Mutating a nanobody against a Caudoviricetes endonuclease

The target is an endonuclease from Caudoviricetes, or possibly one domain of it.

Target sequence: MLELIQDARNREPNCALYLYYIPRESLYYIADHHLKVKMPDGSWKEHLRYIDCFNPSNTYARSLDMFKVDRWQVLTASEAREFYETGNLPL

Starting nanobody sequence: QVQLQESGGGLVQAGGSLRLSCVASGRTSDFDIDVWFRQAPGKERKFVAAIYRAGTLYAESVKGRFTISRDNAKNTVHLQMNSLKPEDTAVYYCHSFDLDTARSYWGKGTQVTVSS

Here is the predicted structure of the unmutated complex.
Amino acid sequence: MLELIQDARNREPNCALYLYYIPRESLYYIADHHLKVKMPDGSWKEHLRYIDCFNPSNTYARSLDMFKVDRWQVLTASEAREFYETGNLPL
Amino acid sequence: QVQLQESGGGLVQAGGSLRLSCVASGRTSDFDIDVWFRQAPGKERKFVAAIYRAGTLYAESVKGRFTISRDNAKNTVHLQMNSLKPEDTAVYYCHSFDLDTARSYWGKGTQVTVSS
């Protein structure tokens, strides 16, 4: 997941980022990607906080290592706009 | 500062129709997802329908009965509600999510009451 976020930042720096979940074709706004949560073992793990763009009462937090990266894409603001306008992913 | 105002609610008999409108003012972007929600007394707010440039989405409970549409010239979203049932009784809220700013805006709601 960190690599996907960094790749999106390299394509379009300083923009909002989005998650796309391929199996359900759902779009989420990344509200926070520097959220650190203290684990029971005393370590800190980074989490994504993300919001369903079509039902914003649904908000989620998940540790970066729990993402199955073959099921997810990280989109830039321009890529999310293209999906909004066409229904198609640019990649 | 986007402001949303719903209208078109009221009392209707079962099997009847209503058309809700949501007028937006103060928009600076055309990059938004517009959604109708409803909330029955003592229950959680539930998704009804969404419209965005590439398409629409409906809750299963309203599919085939309700139609969401957008009039871009008037900056207005409509919800056409046909074959109304008593279980459709709720306060209906319009919501707009601006994808450029990641901000949410809510209307104040309009009451729909369906009598048997």

Every structure described here, and every rise or fall in binding, is a computational estimate rather than a measurement.

Problem. The starting nanobody is the first baseline. What does Y52E, in its CDR2 loop, do?

Solution. Computed binding goes down. Binder Y52 lies against the target's F54 and Y84, whereas the glutamate mutant cannot be placed reliably on the target. A negative charge is probably a poor substitute for a ring between these aromatic neighbours.

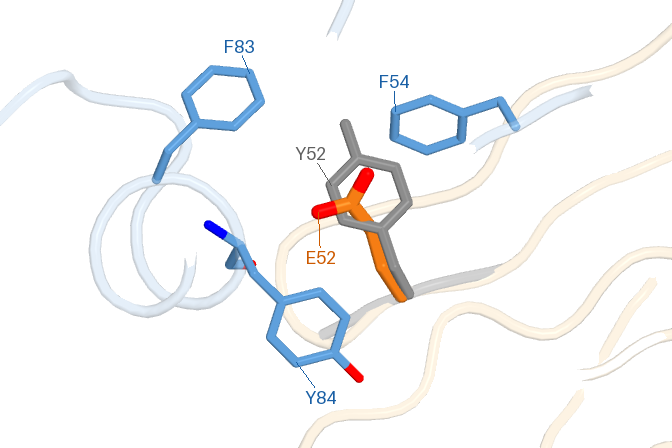
Y52E beside target F54, F83 and Y84, with the old side chain in gray, the new one in orange and target residues in blue. Each close-up shows one of several predicted models, with close polar atoms joined by dashes; the discussion ignores those that don't recur across predictions.

Problem. How does L99K, in CDR3, compare with the baseline?

Solution. It is inferior by the score. Binder L99 touches target Y18, C53 and Y84, and its backbone hydrogen-bonds to Y18. The mutant yields no trustworthy complex, plausibly because lysine brings a charge into largely nonpolar surroundings.

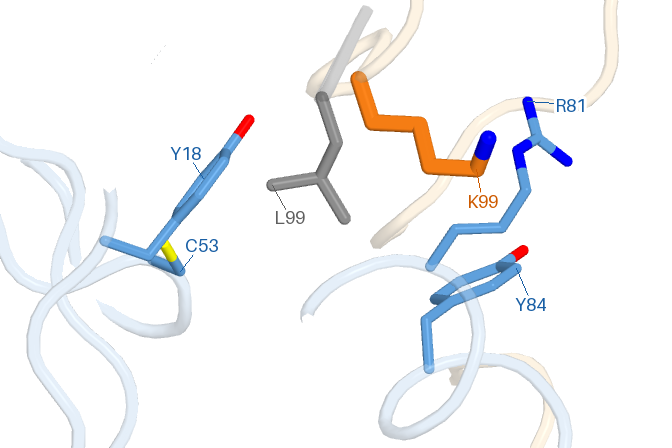
L99K, laid onto the baseline's pose, near target Y18, C53, R81 and Y84.

Problem. What follows from the CDR1 pair D32L/I33W?

Solution. Computed binding falls. In the baseline, binder D32 makes a backbone hydrogen bond to target Y84, and I33 nestles against target C53, F54 and Y84. The mutant's placement is uncertain. Tryptophan may be too bulky for the space isoleucine fills, but the effects of the two mutations cannot be separated.

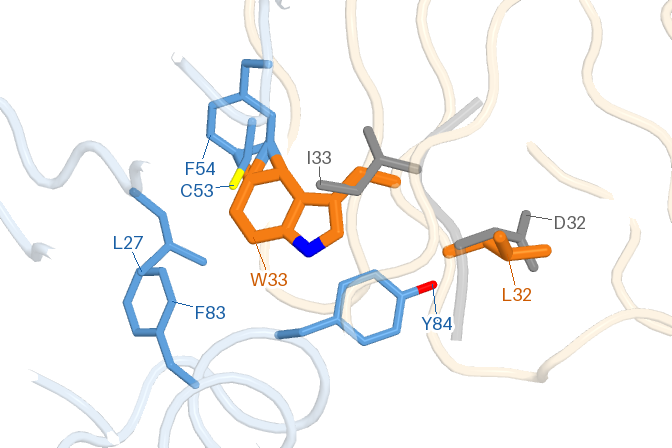
D32L/I33W with target L27, C53, F54, F83 and Y84.

Problem. What happens with D32Y alone?

Solution. Computed binding goes up, and this mutant becomes the baseline. The backbone hydrogen bond to target Y84 persists, as it needs no particular side chain. Elsewhere, binder Y52 gains contact with target F83, while binder L99 stops packing against target Y18. Tyrosine makes no new contact itself, so the benefit may be indirect, perhaps through the shape of CDR1.

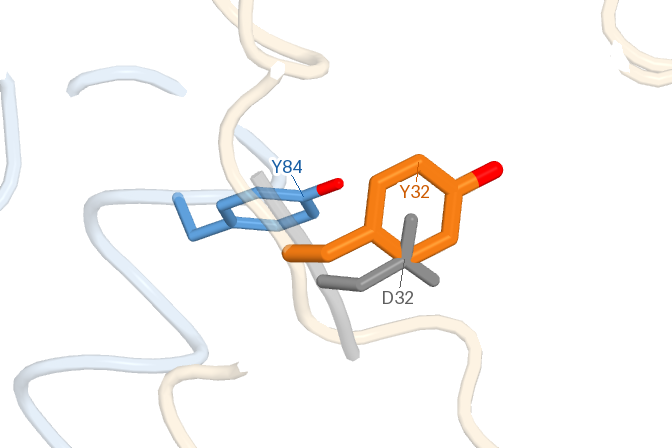
D32Y next to target Y84.

Problem. Y32D/A54F restores the aspartate and puts a ring into CDR2. How does it fare?

Solution. It is far inferior by the score, and no dependable complex emerges. Binder A54 shares a backbone-to-backbone hydrogen bond with target Y84 and touches E85 and T86, an approach that may be too close for phenylalanine. The mutant also undoes the favorable D32Y, so the loss cannot be assigned wholly to A54F.

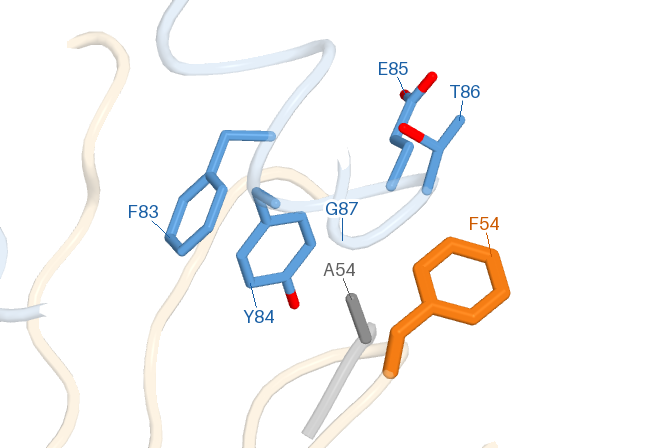
A54F beside the target stretch from F83 to G87.

Problem. What is the effect of Y52V, which puts a small nonpolar side chain in CDR2?

Solution. Computed binding drops. Binder Y52 now spans target F54, F83 and Y84, and with valine the binding arrangement is unresolved. Since glutamate also loses here, the ring's reach and broad face seem to matter, beyond simply being uncharged.

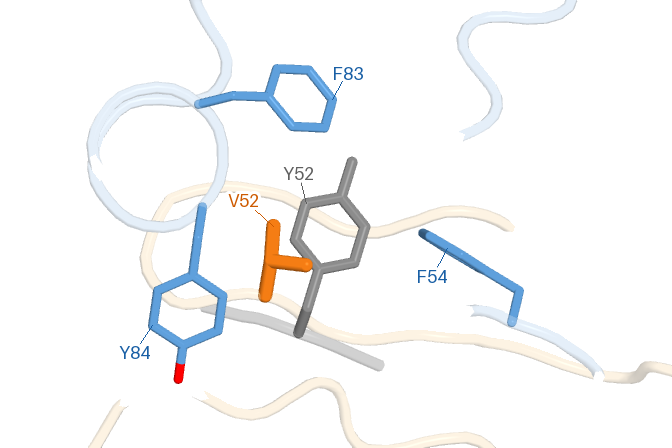
Y52V with target F54, F83 and Y84.

Problem. How does the baseline respond to I33E/A54L, across CDR1 and CDR2?

Solution. Computed binding goes down sharply, with no reliable structure for the pair. Glutamate puts a charge where isoleucine meets target C53, F54 and Y84, and leucine adds bulk where alanine sits against the target backbone. Either could be responsible.

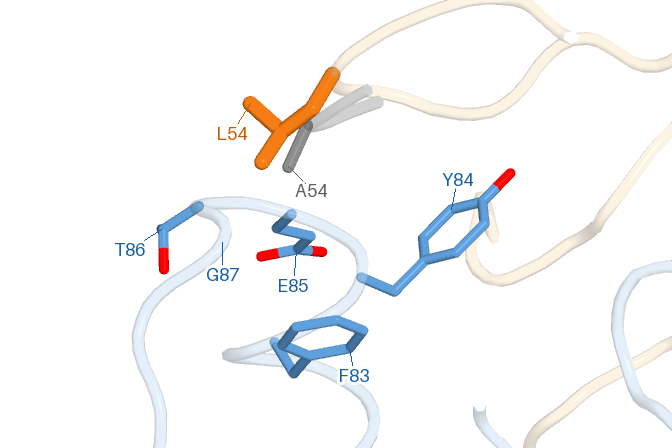
A54L near target F83, Y84, E85, T86 and G87.

Problem. A50T adds a hydroxyl and a methyl group in CDR2. What results?

Solution. The mutant is inferior by the score. Threonine keeps alanine's contact with target F54 and adds a hydrogen bond to that residue's backbone. Binder F37, in the framework, also reaches target S57, but binder Y52 loses target F83. That loss, or the cost of stripping water from a hydroxyl, may outweigh the added bond.

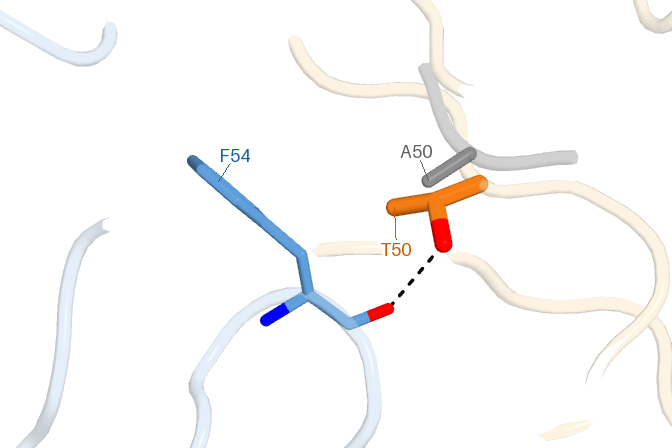
A50T next to target F54.

Problem. What does F31D do in CDR1?

Solution. Computed binding falls steeply. Binder F31 rests on A80, R81 and Y84 of a target helix, and the mutant has no well-defined position. Although aspartate might seem a partner for R81, it probably cannot replace the ring's cover of that helical surface.

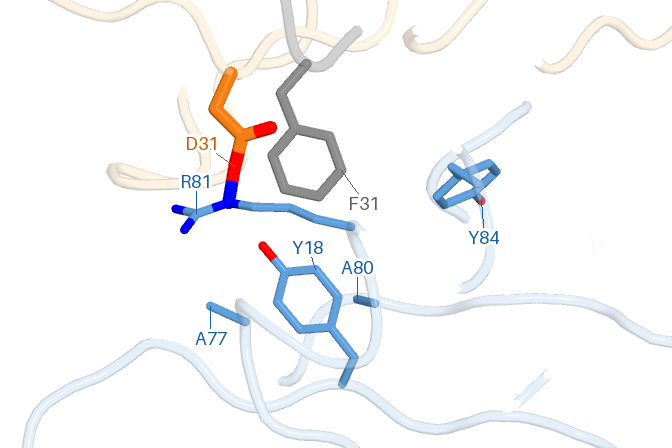
F31D with target Y18, A77, A80, R81 and Y84.

Problem. Where does Y32R/F97L, in CDR1 and CDR3, stand against the baseline?

Solution. It is far inferior by the score. Binder Y32 bonds through its backbone to target Y84, and F97 lies against target I51, C53 and P56. The mutant's contacts are too uncertain to read. Leucine may underfill the site of F97, or arginine may unsettle CDR1, but neither is tested alone.

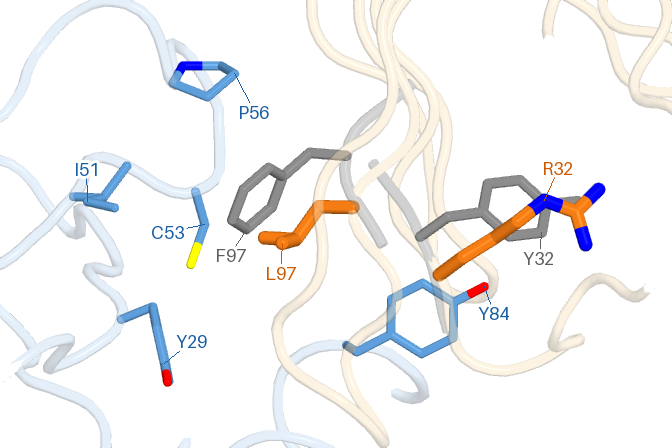
Y32R/F97L with target Y29, I51, C53, P56 and Y84.

Problem. F97W keeps an aromatic side chain at that CDR3 position. What is the outcome?

Solution. Computed binding goes down by a wide margin. Phenylalanine's fit against target I51, C53 and P56 gives way to an uncertain placement. Aromatic character is apparently not enough, and the larger indole may be the wrong shape for this patch.

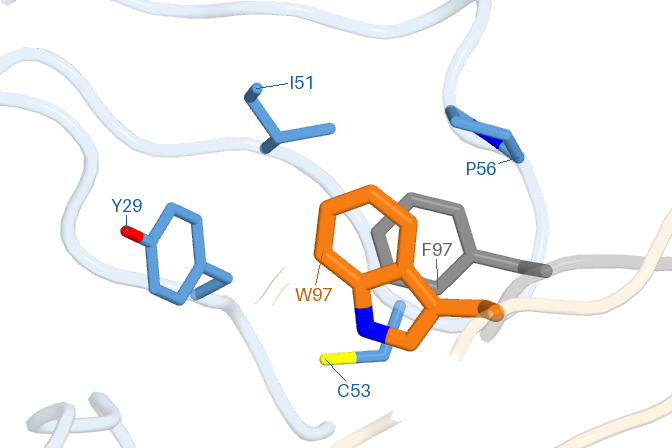
F97W among target Y29, I51, C53 and P56.

Problem. What comes of I33L, an exchange of isomers in CDR1?

Solution. The mutant is far inferior by the score and cannot be positioned with confidence. Isoleucine branches nearer the backbone than leucine does, so its fit against target C53, F54 and Y84 likely depends on exact shape. This agrees with the losses of the double mutants carrying I33W and I33E.

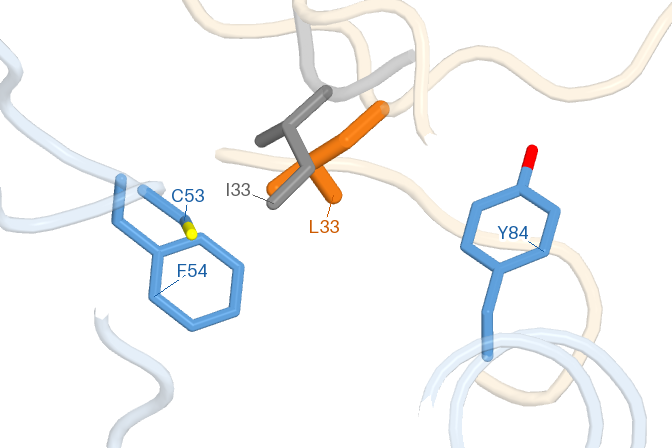
I33L beside target C53, F54 and Y84.

Problem. R53N replaces a charged CDR2 side chain with a short amide. How does computed binding respond?

Solution. It rises greatly, and R53N joins D32Y in the baseline. Binder R53 touches target Y84 and E85 and forms a salt bridge with E85. Asparagine keeps both contacts and hydrogen-bonds to E85 instead, while the salt bridge from binder D100 to target R81 disappears. A short polar group may suit this close approach better than a long, flexible one that is costly to hold still.

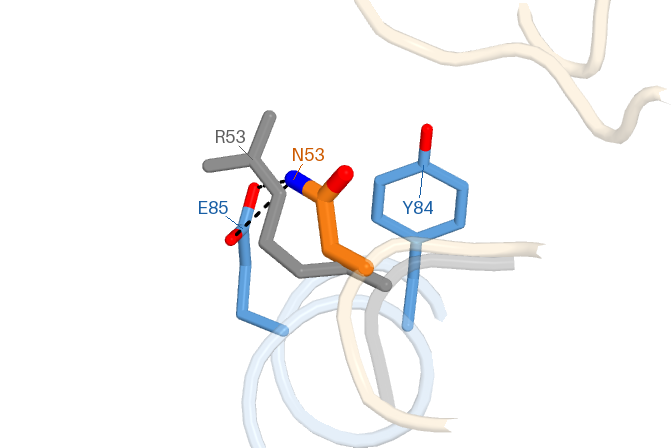
R53N with target Y84 and E85.

Problem. What happens with D30R/L57I, in CDR1 and CDR2?

Solution. The mutant is superior by the score, and both mutations are carried forward. Binder D30 gives up its salt bridge to target R81, and the new arginine only grazes target Y84. Binder I57 touches target F54, as leucine does before it. Elsewhere, binder D100 regains its bridge to target R81, F31 reaches target E85 and L99 reaches target A80, while F97 loses a contact with target Y29. These shifts may account for the gain, but neither mutation can be credited alone.

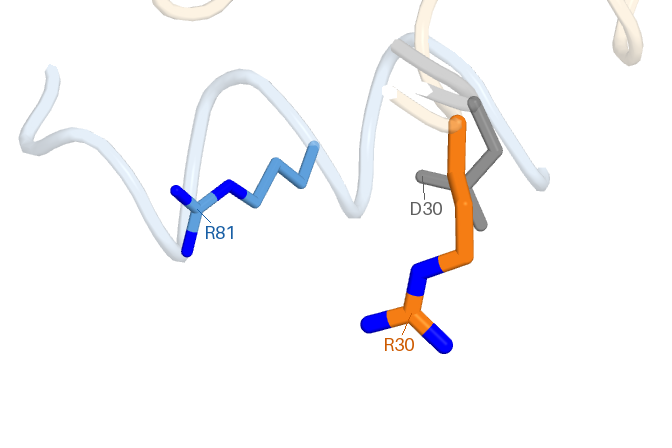
D30R near target R81.

Problem. How does L99Y, in CDR3, compare with this baseline?

Solution. Computed binding drops heavily. Binder L99 now sits among target Y18, C53, A80 and Y84, and no credible complex is found with tyrosine. The recess is probably too tight for a long, rigid ring.

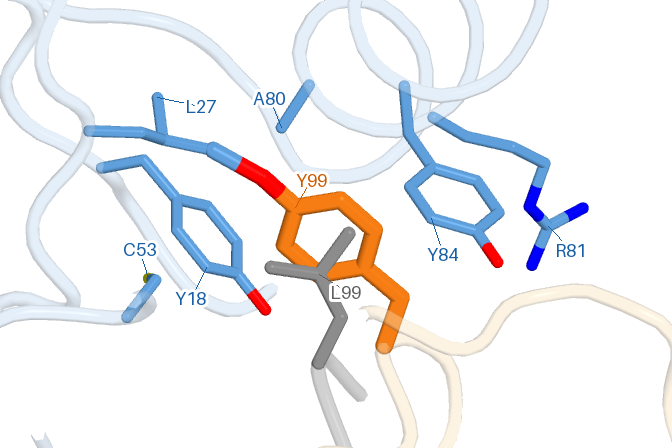
L99Y among target Y18, L27, C53, A80, R81 and Y84.

Problem. What does N53M do in CDR2?

Solution. It is far inferior by the score. Methionine still touches target Y84 and E85 but lacks the hydrogen bond to E85. Binder Y52 also loses target F83, and binder F97 loses target I51 and P56, although binder W106 picks up P56. Since asparagine outperforms both arginine and methionine, the position seems to favor a side chain that is both short and polar.

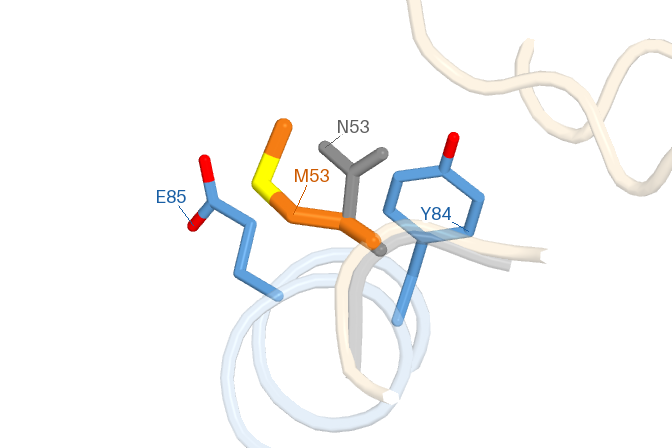
N53M beside target Y84 and E85.

Problem. L99H places a compact, polar ring in CDR3. What follows?

Solution. Computed binding goes down markedly. Leucine's contacts with target Y18, C53, A80 and Y84 have no reliable counterpart in the mutant. Taken with lysine and tyrosine, histidine suggests that this recess prefers a moderately sized aliphatic side chain.

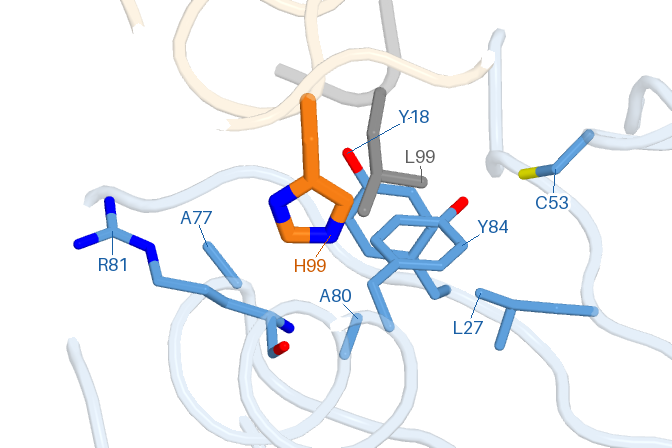
L99H with surrounding target residues, including Y18, C53, A80 and Y84.

Problem. What does Y52V do now that the baseline also carries D30R/R53N/L57I?

Solution. It is far inferior by the score. Valine touches target F54 and Y84 but misses F83. Binder V35 and A50 gain contact with target F54, and binder F37 with target P56, yet N53 no longer packs against target E85 and F97 parts from target I51 and P56. The nanobody appears to resettle around the missing ring without making up for it.

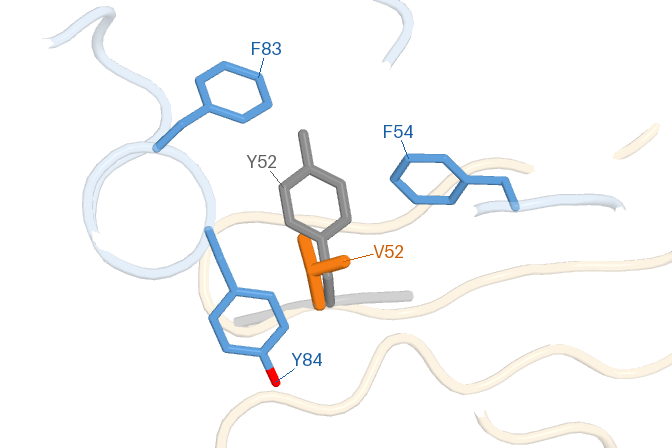
Y52V near target F54, F83 and Y84.

Problem. What is the effect of F31S, in CDR1?

Solution. Computed binding goes down a long way. Binder F31 covers target R81, Y84 and E85, while serine reaches only Y84. Binder Y52 loses target F83, F97 shifts from target I51 and P56 to Y18 and Y29, and binder F37 gains target P56. As with F31D, removing the ring probably removes an anchor on the helix.

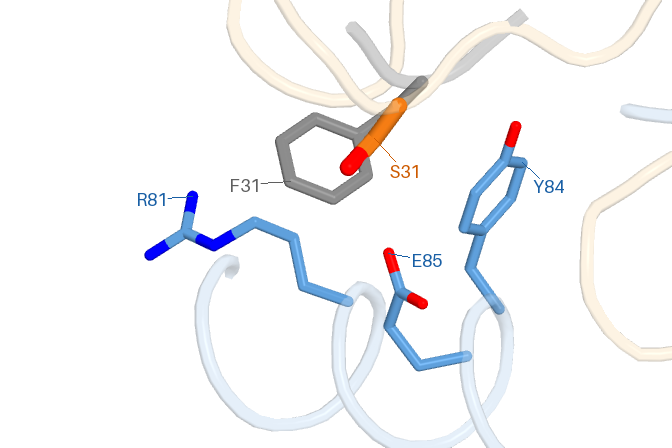
F31S with target R81, Y84 and E85.

The best design overall is D30R/D32Y/R53N/L57I. It is far superior to the starting nanobody by the score, and its interface is predicted with confidence.

Final sequence: QVQLQESGGGLVQAGGSLRLSCVASGRTSRFYIDVWFRQAPGKERKFVAAIYNAGTIYAESVKGRFTISRDNAKNTVHLQMNSLKPEDTAVYYCHSFDLDTARSYWGKGTQVTVSS

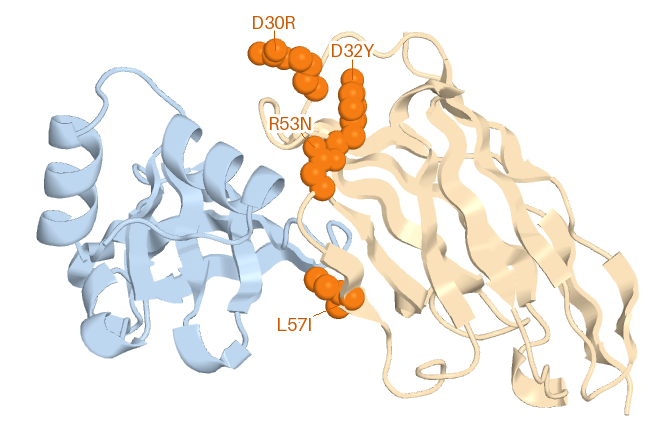
The whole final complex, with the target in pale blue, the binder in pale orange and the side chains that differ from the start as orange spheres.

The predictions favor a binder that surrounds target Y84 and covers the nearby loop bearing C53, F54 and P56. On the binder, that means aromatic rings at F31 and Y52, isoleucine at 33, phenylalanine at 97 and leucine at 99. Backbone hydrogen bonds tie binder Y32 and A54 to target Y84, and L99 to target Y18. Tyrosine is preferred to aspartate at binder position 32, and a short amide at 53 suits target E85. D30R/L57I is supported only as a pair.

The predictions argue against shrinking the binder's rings at 31 and 52, putting a charge or ring at 99, enlarging 97, or even moving the branch at 33. Keeping 54 small looks prudent, though that evidence comes only from double mutants. On this surface, preserving close nonpolar fit appears to matter more for computed binding than adding a hydrogen bond or keeping every salt bridge.